The target is the eukaryotic large ribosomal subunit protein eL30.

Target sequence: KVAKKSLESINSRLQLVMKSGKYVLGYKQTLKMIRQGKAKLVILANNCPALRKSEIEYYAMLAKTGVHHYSGNNIELGTACGKYYRVCTLAIIDPGKYYPGESLYSLMWDA

Starting minibinder sequence: DDDDEDDMSDEEFERWAERRLRKMEKALEEVAEKLESSGDPDDIELAKQLREIHPKRKARYLKIIEEERQ

Backbone model:
């Protein structure tokens, strides 16, 4: 129940971010935003390669950026972002008008 | 953005991964030094925690490299 409810909640938040917020998709752009301190939350698909995931988590730790481990794979995450391609990693820079405050805040740092 | 690591030989992958690890170590050192130079006791404590976590994160990263060789 918790995992299913959490996935539905983050999908709704992603739709709001894609609609009215700022974000980047992909490994290179995600790392860039983390290192620049612009990333508010990073989302990783459950099939993100382990080495890439470990590196992103490391930089997120340094930047105090929250990391959300999405329960779906890169196809499901891509679909949640409204894309017709796989999305393995993404960073939210500005959640936009109707971001769920407590849910994003609770996900910002999950060490 | 496509992942080009899948086309690498095992040796090329290892060198690439080791270069990434060295970059991560340099980044941690830069952050820790900035925190230590601020003079704020909370920042100094955070820098100590980051330095203590680094060996564990490095070991984990290296273990992942070995597991990816399977």
């Amino acid at each position: 129940k918790v995992a299913k409810k959490s996935l539905e909640s983050i999908n709704s938040r992603l739709q709001l971010v894609m609609k009215s917020g700022k974000y980047v998709l992909g490994y290179k752009q995600t790392l860039k935003m983390i290192r620049q301190g612009k990333a508010k939350l990073v989302i990783l698909a459950n099939n993100c390669p382990a080495l890439r995931k470990s590196e992103i988590e490391y930089y997120a730790m340094l930047a105090k950026t929250g990391v959300h481990h999405y329960s779906g794979n890169n196809i499901e995450l891509g679909t949640a972002c409204g894309k017709y391609y796989r999305v393995c990693t993404l960073a939210i820079i500005d959640p936009g008008k109707y971001y769920p405050g407590e849910s994003l805040y609770s996900l910002m740092w999950d060490a | 953005d496509d992942d080009d690591e899948d086309d690498m030989s095992d040796e090329e992958f290892e060198r690439w991964a080791e270069r990434r690890l060295r970059k991560m170590e340099k980044a941690l050192e830069e952050v820790a030094e900035k925190l230590e130079s601020s003079g704020d006791p909370d920042d100094i404590e955070l820098a100590k925690q980051l330095r203590e976590i680094h060996p564990k994160r490095k070991a984990r990263y290296l273990k992942i490299i070995e597991e990816e060789r399977q």

However plausible they look, the structures and binding effects described here are computed predictions, not measurements.

## Round 1: Positions 17, 57 and 61

Binder Arg57 rests against target Tyr58, while binder Tyr61 sits on target Leu51, which Ala17 only grazes. What do the mutations Ala17Asp, Arg57His and Tyr61Ile do together?

Prediction: They are expected to reduce affinity sharply, and the starting design remains the baseline. The binder cannot be placed reliably on the target. Losing the aromatic cover over Leu51 while adding a charge nearby is one possible cause.

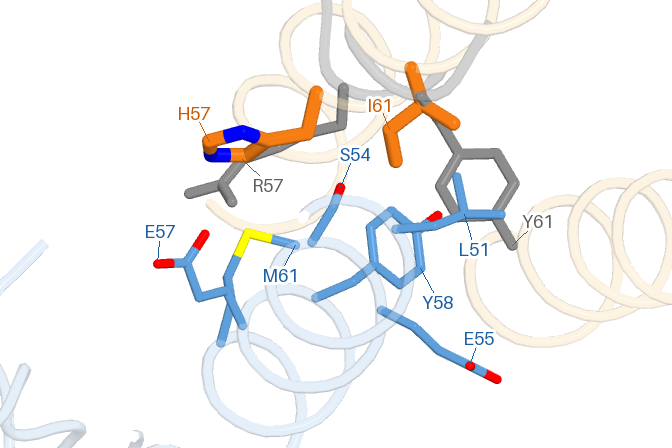
Arg57His and Tyr61Ile overlaid on the earlier pose, with old side chains gray, new ones orange, and target residues including Leu51 and Tyr58 blue. Throughout, dashed lines are the polar contacts of just the one model drawn; the text counts only contacts that most of the models share.

## Round 2: Positions 2, 57 and 65

What about Asp2Pro, Arg57Tyr and Ile65Val? In the binder, loop residue Asp2 has no lasting partner, Arg57 leans on target Tyr58, and Ile65 meets target Leu51.

Prediction: This design is predicted to bind better and becomes the baseline. Tyr57 keeps the Tyr58 contact, packs against target Ser54, and hydrogen-bonds to that serine and to the backbone of Ser54 and Glu55. Val65 still meets Leu51 and Pro2 stays free, so the tyrosine, offering both a ring and a hydroxyl, is the likeliest contributor.

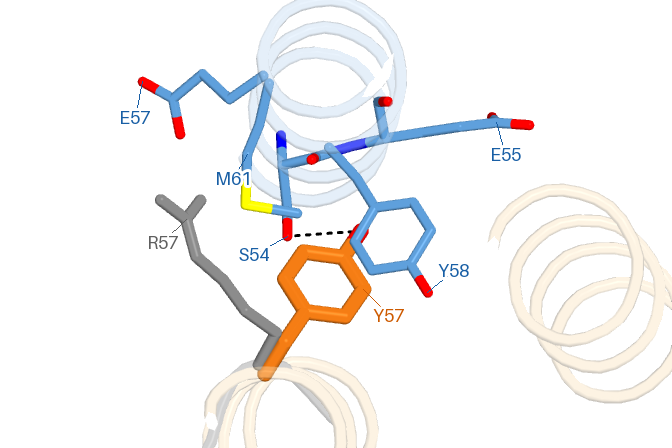
Arg57Tyr beside target Ser54, Glu55 and Tyr58.

## Round 3: Three aromatics and a valine

Binder Ala27 touches target Tyr59, His54 packs and hydrogen-bonds with target Tyr58, and Tyr61 and Val65 share target Leu51. How do Ala27Phe, His54Val, Tyr61Trp and Val65Phe fare?

Prediction: Predicted affinity falls steeply. Phe27 reaches target Tyr59 and Leu62 and Trp61 holds Leu51, but Val54 loses its partner and Phe65 hardly reaches the target. The binder shifts, gaining contacts elsewhere, including a salt bridge from Arg60 to target Glu57, while its Met24 leaves target Glu55 and Tyr58. The looser grip on Tyr58 may outweigh those gains.

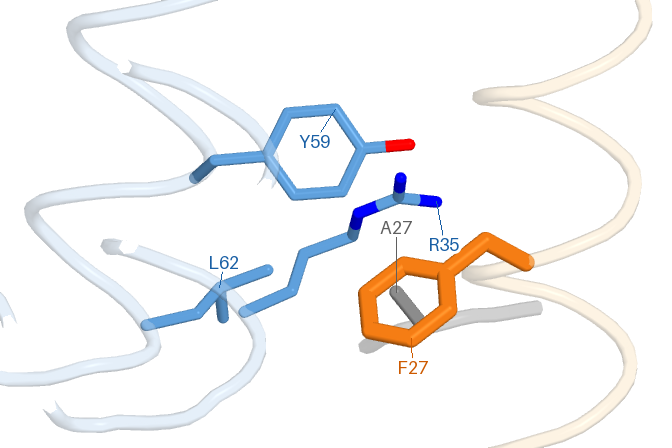
Ala27Phe with target Arg35, Tyr59 and Leu62.

## Round 4: Positions 20 and 61

Binder Arg20 forms a salt bridge with target Glu55, and Tyr61 covers target Leu51. What follows from Arg20Met and Tyr61Glu?

Prediction: The pair is strongly disfavored by the calculation, which finds no dependable binding arrangement. Methionine cannot form the salt bridge, and a charged glutamate is a poor neighbor for leucine, so either mutation could be responsible.

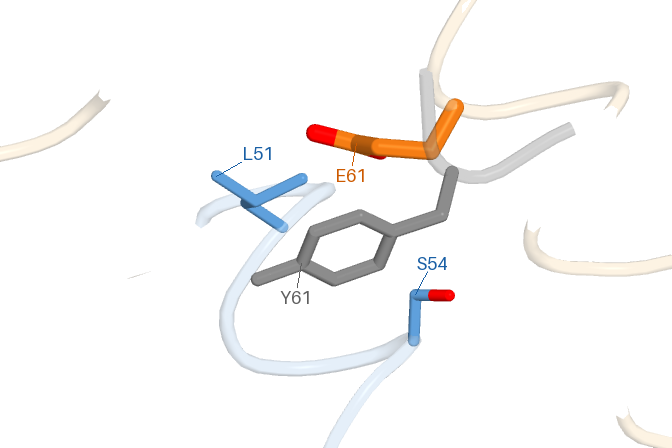
Tyr61Glu near target Leu51 and Ser54, overlaid on the earlier pose.

## Round 5: Positions 20, 23 and 64

How does the binder respond to Arg20Tyr, Lys23Tyr and Ile64Phe? Its Arg20 pairs with target Glu55, Lys23 brushes target Tyr59, and Ile64 lies against target Ala50 and Leu51.

Prediction: It is expected to be a much weaker binder, and its position on the target becomes uncertain. The salt bridge is no longer possible, and three added rings may be hard to accommodate at once.

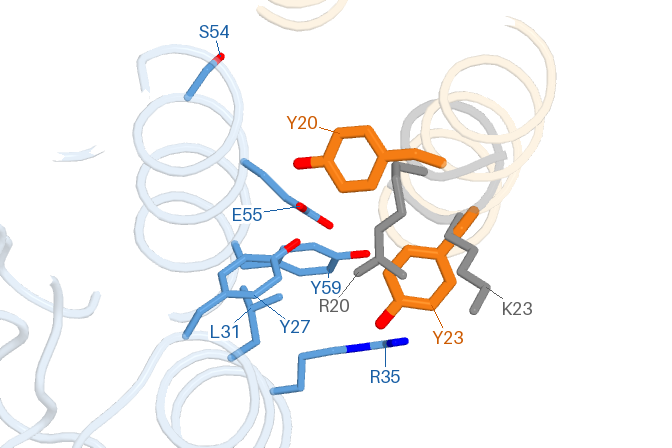
Arg20Tyr and Lys23Tyr overlaid on the earlier pose, near target Arg35, Glu55 and Tyr59.

## Round 6: Positions 24, 54 and 68

Binder Met24 nestles among target Glu55, Tyr58 and Tyr59. His54 hydrogen-bonds to that same Tyr58, and Glu68 skims target Ala50 and Leu51. What happens with Met24Arg, His54Lys and Glu68Ile?

Prediction: The variant is predicted to bind far worse, and no trustworthy complex emerges. A reasonable guess is that two positive charges around Tyr58 are costly to bury where methionine and histidine used to fit.

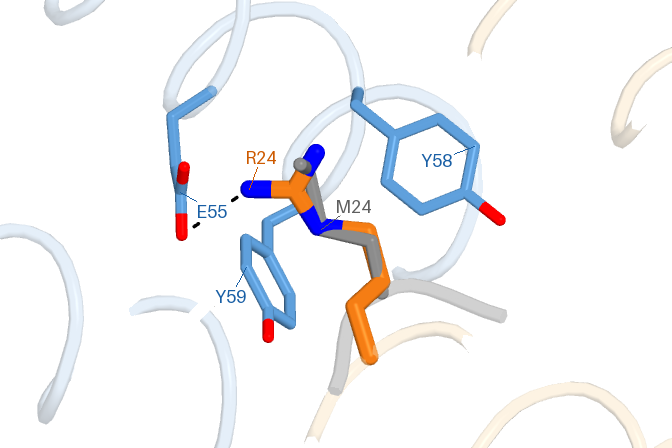
Met24Arg with target Glu55, Tyr58 and Tyr59.

## Round 7: Two glycines and an arginine

In the baseline, the binder's helical residues Ala17, Glu52 and Leu62 make no lasting contact with the target. What is the effect of Ala17Gly, Glu52Gly and Leu62Arg?

Prediction: These mutations are expected to reduce affinity. The new residues do not engage the target either, so contacts do not explain the result. Glycine tends to destabilize helices, and placing one in each helix may loosen the fold.

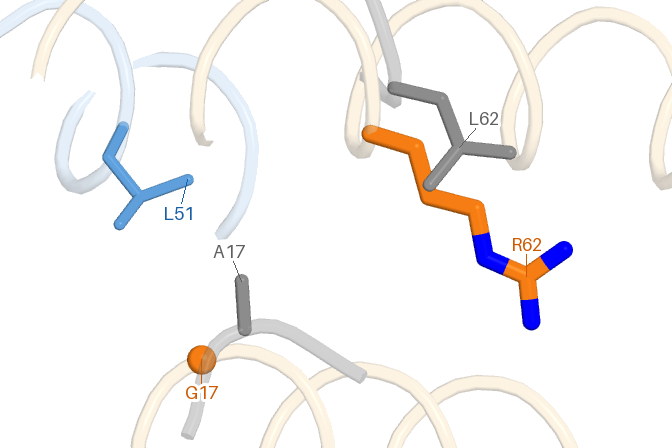
Binder mutations Ala17Gly and Leu62Arg, shown with target Leu51.

## Round 8: Positions 28, 57 and 68

Binder Leu28 touches target Tyr58 and Leu62, Tyr57 engages target Ser54, Glu55 and Tyr58, and Glu68 just reaches target Ala50 and Leu51. Where do Leu28Ile, Tyr57His and Glu68Asp lead?

Prediction: Predicted affinity falls, leaving the round 2 baseline in place. Ile28 keeps both partners, while Asp68 loses touch. His57 retains the Tyr58 contact and a hydrogen bond to Ser54, but gives up the Ser54 packing and the bonds to the target backbone, perhaps because it is shorter than tyrosine.

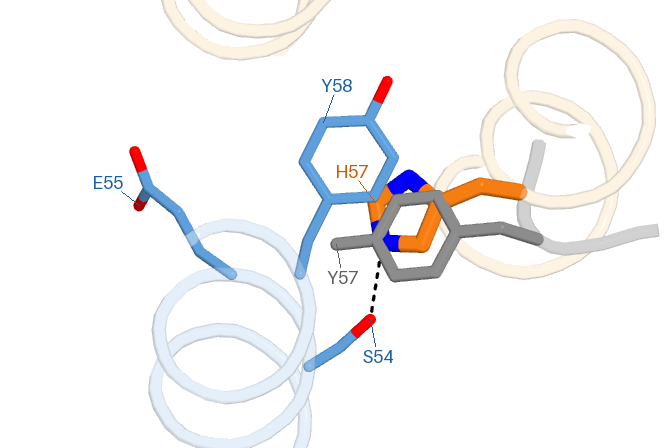
Tyr57His beside target Ser54, Glu55 and Tyr58.

## Round 9: Positions 5, 23, 46 and 64

What do Glu5Ile, Lys23Gly, Leu46Arg and Ile64Leu do? Binder Glu5 has no regular partner, Lys23 and Leu46 lightly touch target Tyr59 and Lys64 respectively, and Ile64 rests on target Ala50 and Leu51.

Prediction: The set is expected to enhance affinity, and all four mutations enter the baseline. Arg46 hydrogen-bonds to the backbone of target Met61 and lies along target Lys64, despite their like charges. Contacts at the other three positions are unchanged. Arginine's reach toward the end of the target helix may explain the gain, though its effect is not isolated.

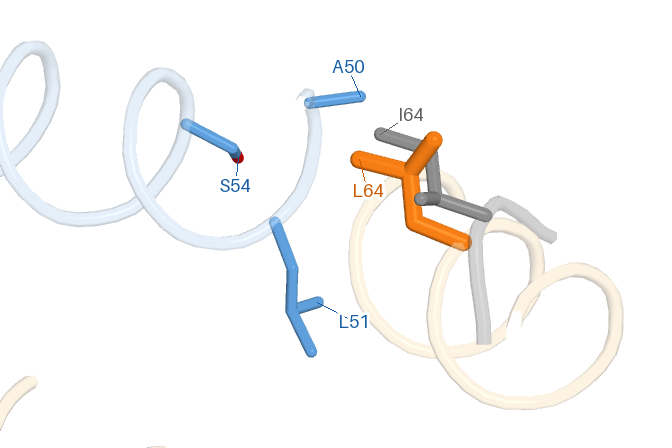
Ile64Leu with target Ala50, Leu51 and Ser54.

## Round 10: Positions 20 and 64

Binder Arg20 bridges to target Glu55 while sitting near the positive target Arg35, and Leu64 contacts target Ala50 and Leu51. How do Arg20Val and Leu64Ile compare?

Prediction: This version is predicted to bind much worse. Val20 touches Glu55 without pairing charges, Ile64 keeps the same partners, and binder Tyr57 loses a hydrogen bond to target Ser54. Since earlier baselines carry Ile64, suspicion falls mainly on Val20, which also suits a helix less well than arginine.

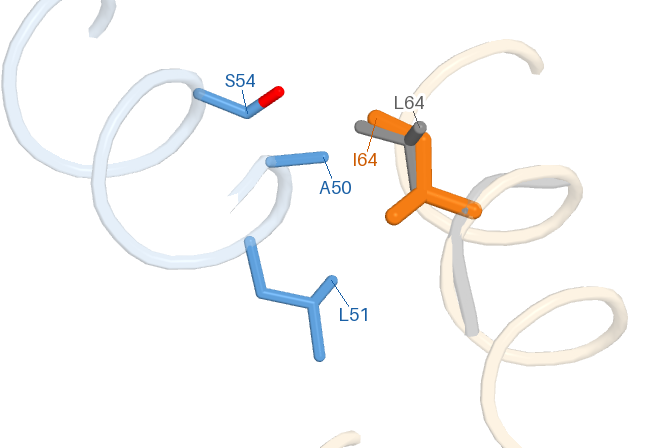
Leu64Ile near target Ala50, Leu51 and Ser54, with the old binder overlaid on the new pose.

## Round 11: Positions 13 and 23

On the binder's first helix, Phe13 presses on target Leu51 and Gly23 grazes target Tyr59. What comes of Phe13Leu and Gly23Ala?

Prediction: Predicted affinity is about the same, and the baseline is kept. Ala23 still only grazes Tyr59, Leu13 lets go of Leu51, and binder His54 stops packing against target Tyr58. The Phe13 contact may be dispensable because other binder residues also surround Leu51.

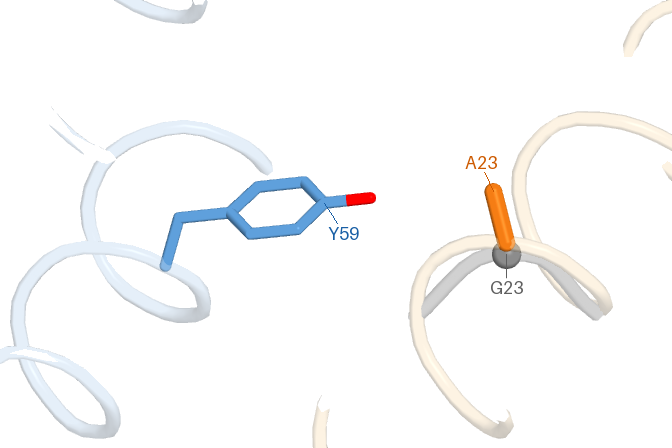
Gly23Ala next to target Tyr59.

## Round 12: Positions 54 and 64

What if the mutations are His54Phe and Leu64Met? Binder His54 both packs and hydrogen-bonds with target Tyr58, and Leu64 sits against target Ala50 and Leu51.

Prediction: The calculation has no clear preference, so neither is carried forward. Phe54 lies against Tyr58 without the hydrogen bond. Met64 keeps its partners and adds target Ser54, which binder Tyr57 no longer packs against. A ring at position 54 may be enough, or small gains and losses may cancel.

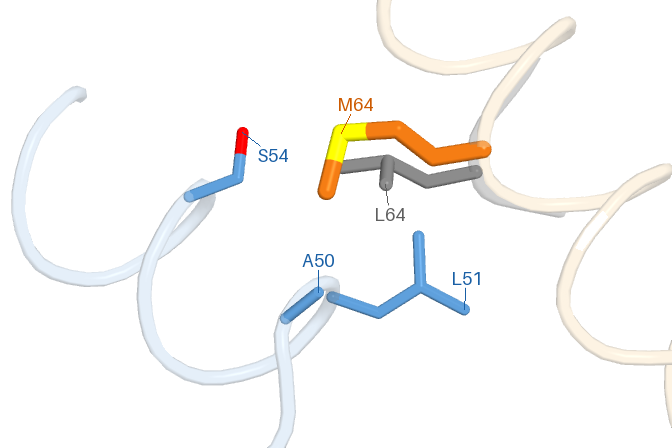
Leu64Met with target Ala50, Leu51 and Ser54.

## Round 13: Positions 1, 24, 50 and 64

Binder Asp1 is free, Met24 sits among target Glu55, Tyr58 and Tyr59, Leu50 meets target Met61 and Leu62, and Leu64 meets target Ala50 and Leu51. How do Asp1Gly, Met24Gln, Leu50Glu and Leu64Thr fare?

Prediction: The result is expected to be a far weaker binder, with no reliable placement on the target. Three hydrophobic contact residues become more polar together, which probably removes much of the benefit of burying this surface.

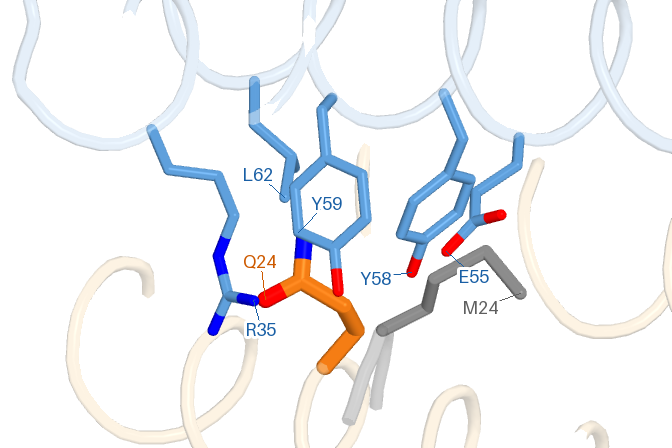
Met24Gln overlaid on the earlier pose, among target Glu55, Tyr58 and Tyr59.

## Round 14: Neighbors 27 and 28

Binder Ala27 touches target Tyr59, and Leu28 touches target Tyr58 and Leu62. What happens when Ala27Tyr and Leu28Ala move the bulk from one position to the other?

Prediction: The pair is favored by the calculation and joins the baseline. Binder Tyr27 spreads across target Arg35, Tyr59 and Leu62, while Ala28 keeps only Leu62. Elsewhere, packing is lost between binder Ile53 and target Met61, and between binder Leu64 and target Ala50. The broad ring plausibly outweighs these losses, and its smaller neighbor may give it room.

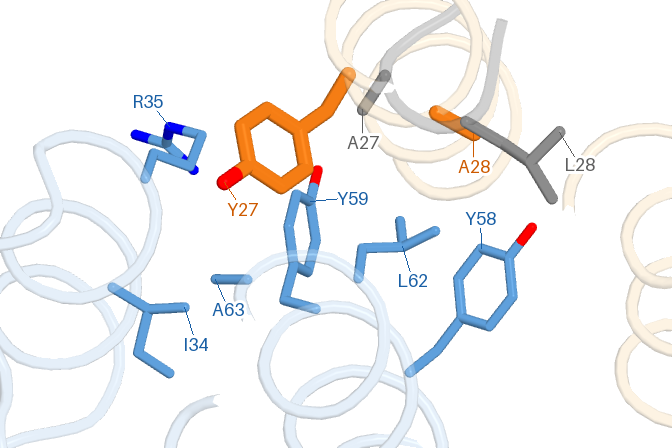
Ala27Tyr and Leu28Ala facing target Arg35, Tyr58, Tyr59 and Leu62.

## Round 15: Two tryptophans and an isoleucine

What do Arg20Ile, Met24Trp and His54Trp bring? Binder Arg20 now simply rests against target Glu55, Met24 contacts target Glu55, Tyr58 and Tyr59, and His54 holds target Tyr58.

Prediction: They are expected to reduce affinity greatly, and the complex cannot be modelled with confidence. Two tryptophans may overcrowd the space around Tyr58, although the loss of Arg20 could also matter.

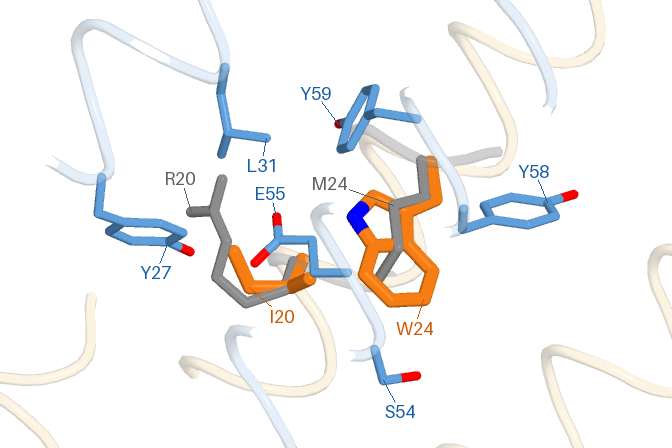
Met24Trp and Arg20Ile overlaid on the earlier pose, near target Glu55, Tyr58 and Tyr59.

## Round 16: Positions 3, 20 and 64

The binder's loop residue Asp3 brushes target Tyr27 and Arg52, Arg20 lies on target Glu55, and Leu64 lies on target Leu51. How do Asp3Glu, Arg20Ala and Leu64Phe change things?

Prediction: The design is predicted to bind worse. Glu3 gains a backbone hydrogen bond with Arg52 and Phe64 stays on Leu51, but Ala20 scarcely reaches target Glu55 and Tyr59. Removing a long, positive side chain beside the glutamate is the likeliest cost.

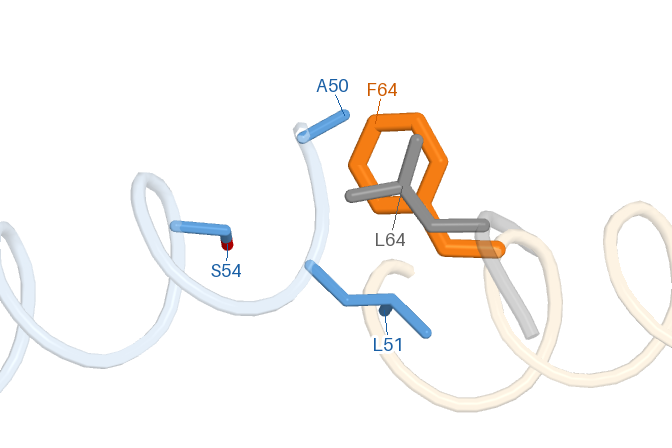
Leu64Phe beside target Ala50, Leu51 and Ser54.

## Round 17: Positions 23, 24, 54 and 57

Binder Gly23 and Met24 make backbone hydrogen bonds with target Tyr59. Met24, His54 and Tyr57 surround target Tyr58, and Tyr57 also bonds to target Ser54. What results from Gly23Ile, Met24His, His54Ile and Tyr57Leu?

Prediction: The combination is heavily disfavored by the calculation, with no convincing bound structure. Isoleucine and leucine cannot supply side-chain hydrogen bonds, and so much reshaping probably spoils the fit around both target tyrosines.

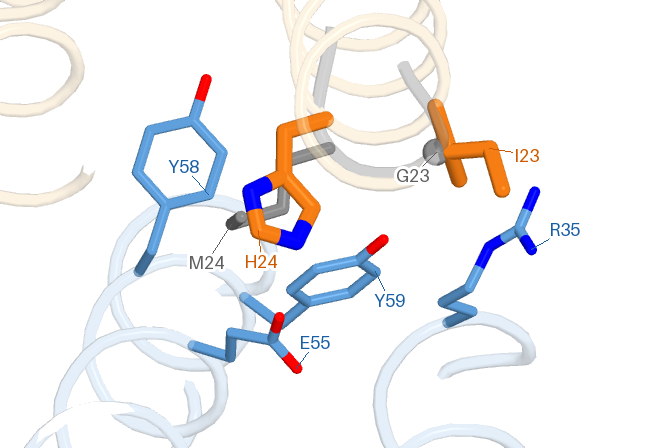
Met24His and Gly23Ile with target Arg35, Glu55, Tyr58 and Tyr59.

## Round 18: Two arginines

Binder Met24 lies among target Glu55, Tyr58 and Tyr59, while Ile53 only skims target Tyr58 and Met61. What about Met24Arg with Ile53Arg?

Prediction: Predicted affinity falls sharply, and the binding geometry is again uncertain. As in round 6, the nearby Glu55 does not rescue a design carrying Arg24. This suggests that the site prefers a flexible, nonpolar side chain, although Met24 is never mutated alone.

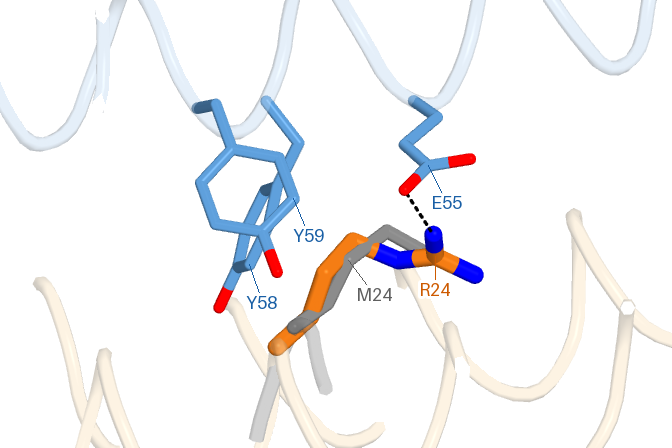
Met24Arg among target Glu55, Tyr58 and Tyr59.

## What eL30 wants from a binder

The best design is the round 14 baseline, which is predicted to bind far better than the start. It carries Asp2Pro, Glu5Ile, Lys23Gly, Ala27Tyr, Leu28Ala, Leu46Arg, Arg57Tyr, Ile64Leu and Ile65Val.

Final sequence: DPDDIDDMSDEEFERWAERRLRGMEKYAEEVAEKLESSGDPDDIERAKQLREIHPKYKARYLKLVEEERQ

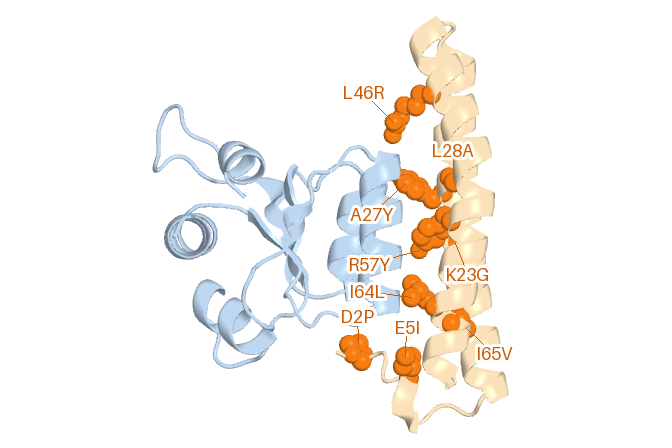
The final complex, with the target pale blue, the binder pale orange, and side chains that differ from the start as orange spheres.

The predictions favor a binder that closely covers the target's helical surface from Leu51 to Leu62. On the binder's first helix, that means a long, positive Arg20 beside target Glu55 and a flexible, nonpolar Met24 against target Tyr58 and Tyr59. A broad Tyr27, paired with a small Ala28, covers target Arg35, Tyr59 and Leu62.

On the second helix, they favor hydrophobic Leu50 against target Met61 and Leu62, with Arg46 reaching the nearby target backbone. Position 54 takes a modest ring, histidine or phenylalanine, against target Tyr58, and Tyr57 combines packing with hydrogen bonds at target Ser54. The binder's Phe13, Trp16, Tyr61, Leu64 and Val65 form a largely hydrophobic cover over target Leu51, with some latitude at positions 13 and 64.

The calculations disfavor designs that replace Arg20 or Met24, put charges at hydrophobic contacts, add several bulky rings at once, or introduce helical glycines away from the interface. Because every round combines mutations, these preferences for individual positions remain inferences.